The target is a group-specific protein from Bacillaceae.

Target sequence: MGRNKYEGSWIESNFIEIDWMLSKENLVELLKSVVNGTSQFTHQQICNWCDKHYTDETELDGEKLYDVLEDISTQWDLYLTNTYTLKELQHMDFSKVKLPIEWFERWVGELS

Starting nanobody, numbered sequentially along the chain: QVQLQESGGGLVQPGSSLRLSCAASGFRFELRFMHWVRQAPGKGPEWVSIINPDGDYTNYATSVKGRFSISRDNPSKTLYLQMNSLRPEDSAVYYCARANLINLFRVDFNDSRYRGQGTQVTVSS

Co-folded model of the target and the binder:
């Protein structure tokens, strides 16, 4: 058995990203679908979509859309690190992680 | 937008030390796991090191453990890699990389949104 077997890695992801364009309407739709229990995407997929668009956008000039994208991606990282040990994080399936529904309600309200 | 810029590479002799820096902007650096990855000519990328947001968890590839040290300064949004006892096999382009939300312990090297352009380290006599 190798000591220190898992040291981190790089891989090409087989993760399926949400291919929706960035818009306030699309973000509200994603968030409301979680609140309503109708989402076709995991919370991981939604948070990744927010992080991607926050990361890619050089021209979001302080609109609430930008603030909400940043908050969603930030709260995902904090939830994981505050909820699970590092050992758990190394072995868990993030596609099954669910954030509190009331957070989605709050984010929808911030976009109103 | 996310920007990562590595510096501090160079040509050195075996046994030398170098300190790499990575200047970050455009994201909440203090909340993200950060990595170092390296790629030698004609080889695939090799993960080197990870550090958590607070800097109190670090880990290293077996090939560099005991010789390399990752650290961060969150106020200045800067990531560091101290490389000691350098060997010719450490020669590579070194990249800093931000973890994405898919997995905190994995780096998607093919996604350039999450890594810088790199800094060359060459160790030769």
């Amino acid at each position: 058995m190798g000591r220190n077997k898992y040291e981190g890695s790089w891989i090409e992801s087989n993760f399926i990203e949400i291919d929706w364009m960035l818009s306030k309407e699309n973000l509200v739709e994603l968030l409301k679908s979680v609140v309503n229990g109708t989402s076709q995407f995991t919370h991981q997929q939604i948070c990744n979509w927010c992080d991607k668009h926050y990361t890619d956008e050089t021209e979001l000039d302080g609109e609430k859309l930008y603030d909400v994208l940043e908050d969603i991606s930030t709260q995902w990282d904090l939830y994981l690190t505050n909820t699970y040990t590092l050992k758990e994080l190394q072995h868990m399936d993030f596609s099954k992680v669910k954030l509190p529904i009331e957070w989605f309600e709050r984010w929808v309200g911030e976009l109103s | 937008q996310v920007q990562l810029q590595e510096s501090g590479g160079g040509l050195v002799q075996p046994g030398s030390s170098l300190r790499l820096s990575c200047a970050a902007s455009g994201f909440r650096f203090e909340l993200r796991f950060m990595h170092w990855v390296r790629q030698a000519p004609g080889k695939g990328p090799e993960w080197v090191s990870i550090i958590n947001p607070d800097g109190d968890y670090t880990n290293y590839a077996t090939s560099v453990k005991g010789r390399f040290s990752i650290s961060r300064d969150n106020p200045s949004k800067t990531l560091y890699l101290q490389m000691n006892s350098l060997r010719p096999e450490d020669s590579a382009v070194y990249y800093c990389a931000r973890a994405n939300l898919i997995n905190l312990f994995r780096v998607d090297f093919n996604d350039s949104r999450y890594r810088g352009q790199g800094t060359q380290v060459t160790v030769s006599s």

All structures and outcomes here are computed predictions about the interface, not measurements.

Per the model, L101W in the binder's CDR3 probably impairs recognition of the target. The leucine nestles against target C47, N48, D51, S73 and W76, with a backbone hydrogen bond to W76. With tryptophan, the binder cannot be placed reliably, which suggests that the ring is too bulky for this helical site.

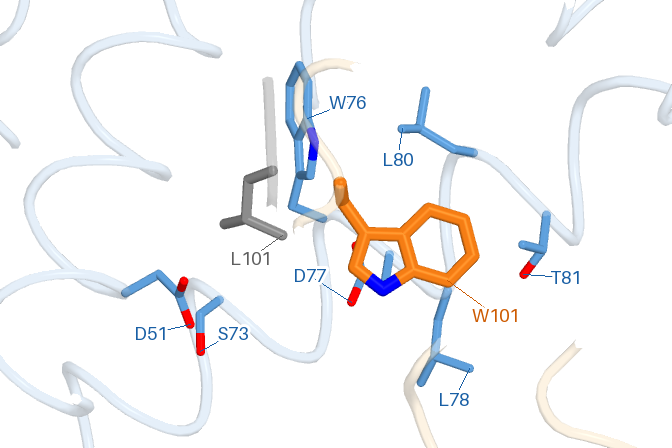
L101W laid onto the earlier pose, with the old side chain gray, the new one orange, and target D51, S73, W76, D77, L78, L80 and T81 blue. These views use one predicted model apiece and draw its polar contacts as dashes; a bond that most other predictions lack is treated as absent in the text.

Next is the G26L variant, in CDR1: it is predicted to bind about the same. The glycine only grazes target Y54, and leucine finds no lasting partner, so its added hydrophobic surface seems to go unused. The starting design remains the incumbent.

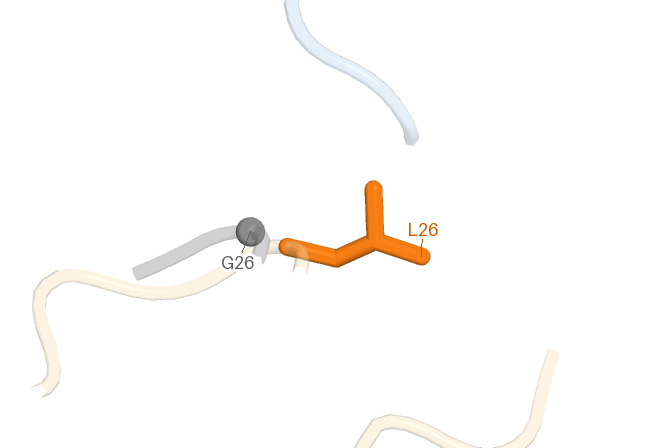
G26L, with no target residue near enough to draw.

By the model's reckoning, the F33H variant is a weaker binder than the incumbent. This CDR1 phenylalanine rests on target T81 and L86, whereas histidine yields no dependable pose. A smaller, more polar ring probably suits that largely nonpolar patch less well.

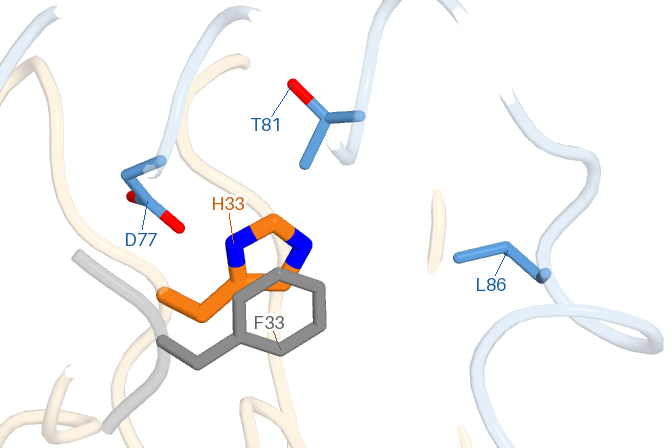
F33H beside target D77, T81 and L86.

R32G, also in CDR1, is predicted to impair recognition. The arginine forms salt bridges with target D51 and D77 and a hydrogen bond to S73. Glycine has no side chain to meet these acids, which may be why the model cannot settle on a bound arrangement.

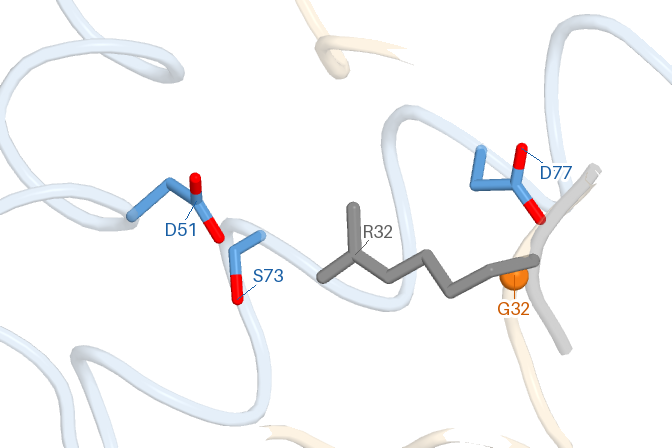
R32G beside target D51, S73 and D77.

Now the R28L variant: it is expected to bind worse. The CDR1 arginine lies against target E70, and with leucine the binder's placement becomes uncertain. A greasy side chain may be unwelcome beside that acid, though this does not show that arginine itself is required.

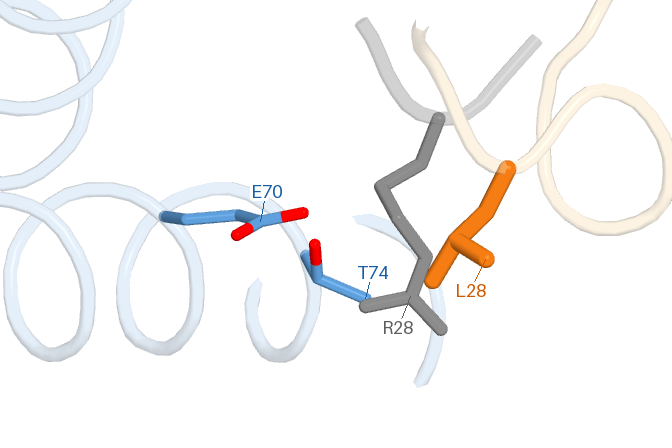
R28L near target E70 and T74.

The model rates the L101P variant a stronger binder, and it becomes the incumbent. Proline gives up target S73 but retains C47, N48, D51 and W76, including the backbone hydrogen bond. Elsewhere, binder Y114 gains packing against target D51, and binder P45 loses its hydrogen bond to target W10. The compact ring plausibly stiffens CDR3 in a shape that fits.

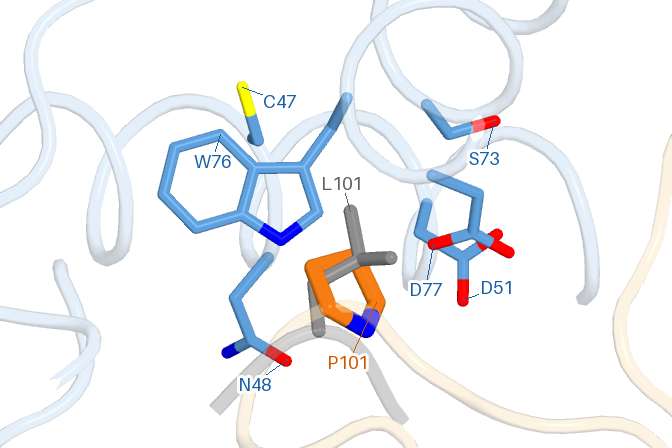
L101P among target C47, N48, D51, S73, W76 and D77.

Per the model, R106K in CDR3 probably enhances recognition greatly, and it is carried forward. Arginine touches target W10 and I11; lysine keeps both, reaches S9 and forms a salt bridge with E12. Binder framework residues V37 and W47 also close on target W10. Since the charge is unchanged, the slimmer side chain may simply let this target loop seat better.

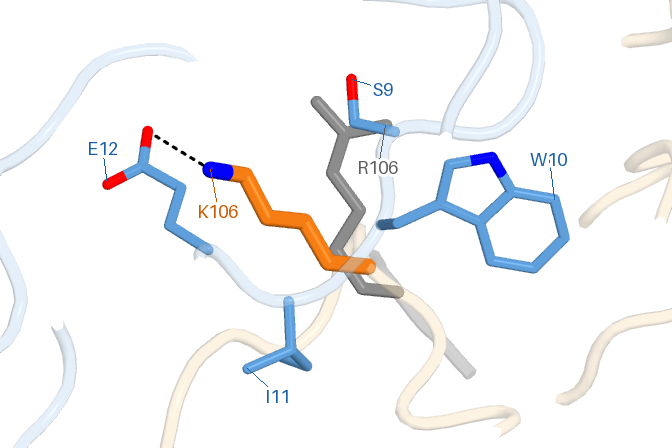
R106K beside target S9, W10, I11 and E12.

Take the L104F variant: it is predicted to bind better, and the edit joins the incumbent. The CDR3 leucine meets target L80 and F94, while phenylalanine also reaches W76 and D77, probably filling a mostly hydrophobic site more completely. The salt bridge from binder K106 to target E12 disappears, so that pairing looks dispensable.

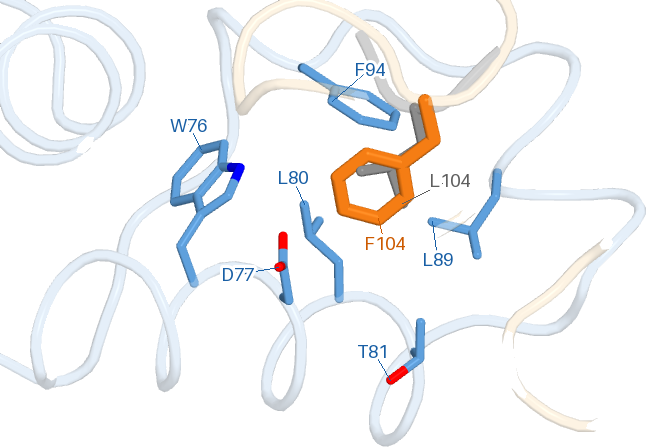
L104F among target W76, D77, L80, T81, L89 and F94.

By the model's reckoning, the F33K variant is a far weaker binder than the incumbent. Phenylalanine covers target L86, and with lysine no trustworthy pose emerges. A flexible, charged side chain is presumably a poor partner for that leucine.

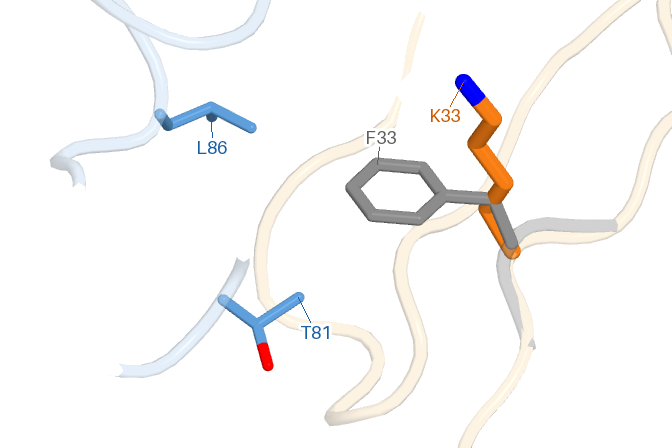
F33K laid onto the earlier pose, with target T81 and L86.

P101W is predicted to impair recognition severely. Tryptophan reaches target F15 and Q44 and hydrogen-bonds to N48, but gives up proline's contact with target D51 and its backbone hydrogen bond to W76. Binder Y114 also loses its hydrogen bond to target D51. The large ring appears to make its new contacts at the expense of more valuable ones.

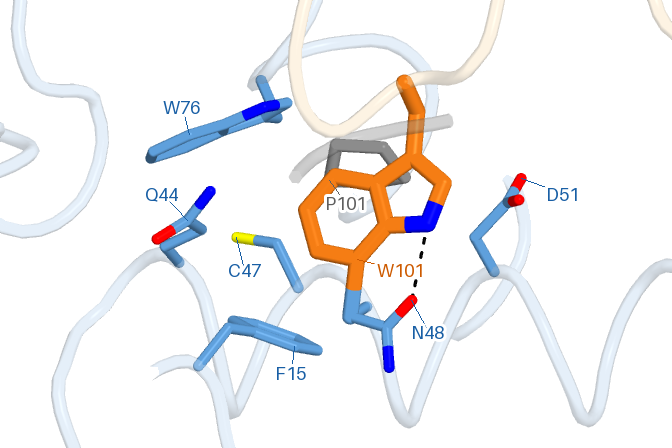
P101W among target F15, Q44, C47, N48, D51 and W76.

As for the N100R variant, it is expected to bind about the same, and it is not kept. The CDR3 asparagine only brushes target I11, N48 and D51. Arginine makes a salt bridge with target E17 and a hydrogen bond to N48, while binder Y114 loses its packing on target D51. The new polar bonds may only repay the cost of shedding water.

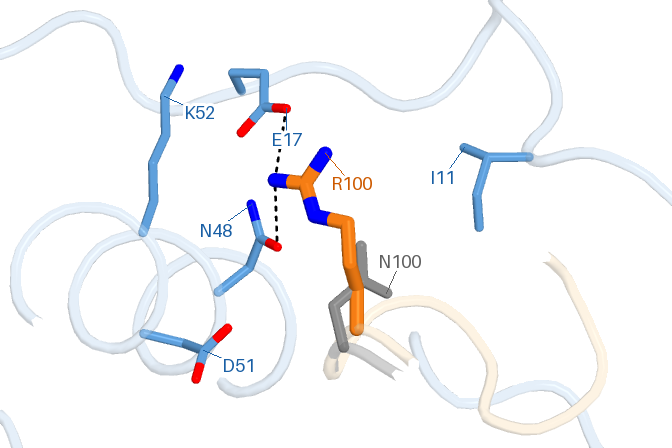
N100R near target I11, E17, N48, D51 and K52.

The model rates the V107W variant a much weaker binder. Like the CDR3 valine, tryptophan pairs its backbone with those of target S9 and I11 and touches W10, and it adds G8. However, the pose shifts, separating binder L31 from target L78 and binder F33 from target L86. Making room for bulk here seems to cost packing in CDR1.

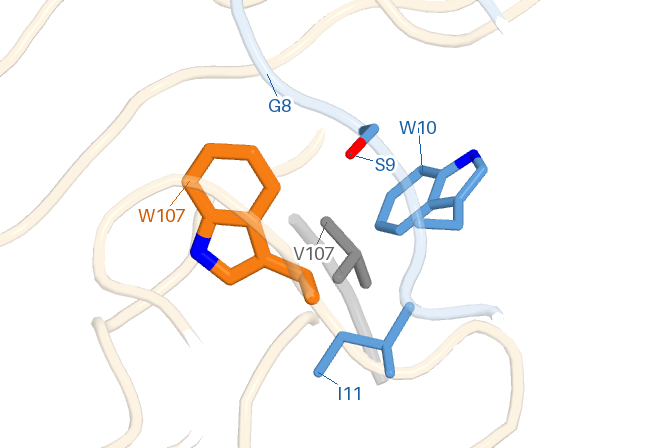
V107W beside target G8, S9, W10 and I11.

Per the model, F109L in CDR3 probably impairs recognition sharply. Both side chains touch target W10, so that contact alone does not explain the drop. Among other changes, binder V37 loses target W10, hinting that the aromatic ring helps organize the packing around this tryptophan.

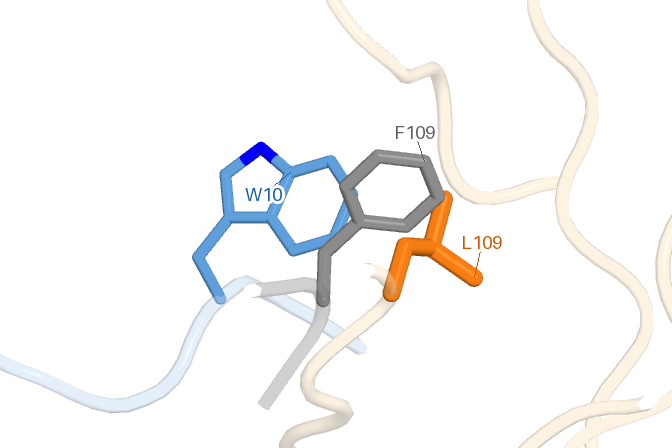
F109L beside target W10.

Consider the F33S variant: it is predicted to bind far worse. Serine trades packing on target L86 for hydrogen bonds to D77. Meanwhile, binder R32 loses its salt bridge to target D77, and binder P101 its backbone hydrogen bond to target W76. As with histidine and lysine, a polar residue seems unable to replace the hydrophobic ring.

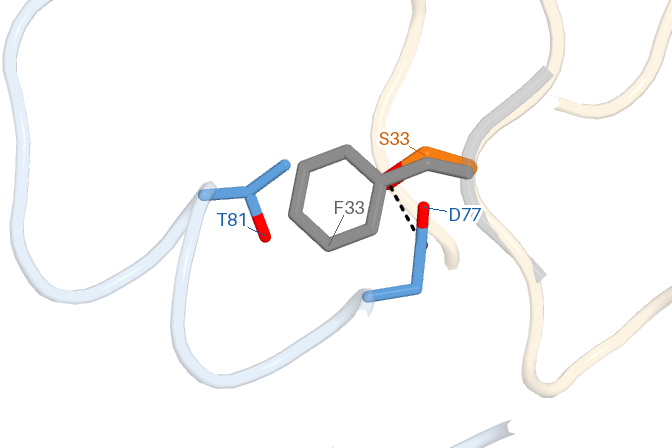
F33S with the old binder laid onto the new pose, showing target D77 and T81.

By the model's reckoning, the R28S variant is about as good a binder as the incumbent, which stays. Here arginine only skims target E70 and T74, and serine skims T74, so there is little to lose. The earlier setback with leucine may reflect its hydrophobicity, or the closer contact arginine makes in the starting design.

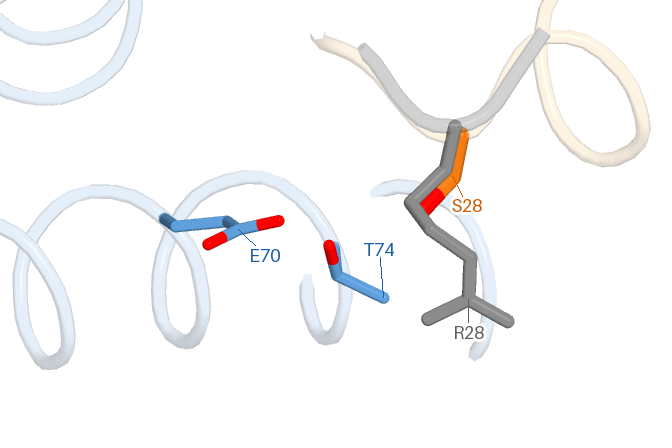
R28S near target E70 and T74.

Y57M in CDR2 is predicted to leave recognition intact, and the incumbent is unchanged. Methionine preserves tyrosine's packing on target L86 but drops the hydrogen bond to Q90, while binder K106 regains its salt bridge with target E12. Either the hydrogen bond matters little or the changes offset each other.

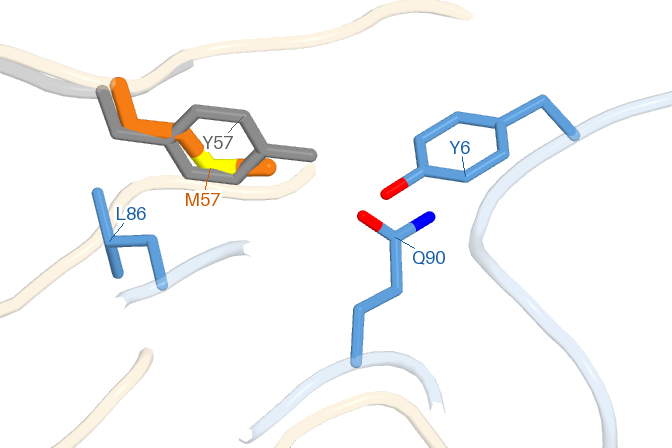
Y57M near target Y6, L86 and Q90.

The best design overall is L101P+R106K+L104F, which ranks far above the start and has a confidently predicted interface.

Final sequence: QVQLQESGGGLVQPGSSLRLSCAASGFRFELRFMHWVRQAPGKGPEWVSIINPDGDYTNYATSVKGRFSISRDNPSKTLYLQMNSLRPEDSAVYYCARANPINFFKVDFNDSRYRGQGTQVTVSS

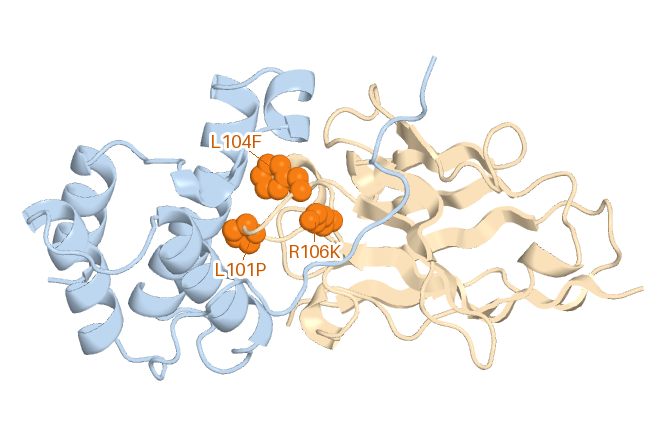
The whole final complex, with the target pale blue, the binder pale orange and the side chains changed by L101P+R106K+L104F as orange spheres.

The predictions favor a binder whose CDR3 fits both the target's helices and its loop around W10. Against the helices, they favor compact proline at binder position 101 and phenylalanine at 104. Along the loop, they favor lysine over arginine at binder position 106, a small valine at 107 and an aromatic ring at 109, supported by framework V37, P45 and W47. In CDR1, they favor R32 to pair with target D51 and D77, and hydrophobic F33 to cover target L86.

The binder appears more tolerant at positions 26, 28, 57 and 100, where G26L, R28S, Y57M and N100R change little, although R28L is disfavored in the starting design. The edits to avoid, on these predictions, are tryptophan at 101 or 107, polar or charged residues at 33, glycine at 32 and leucine at 109. New contacts seem to help only when they leave the important existing ones in place.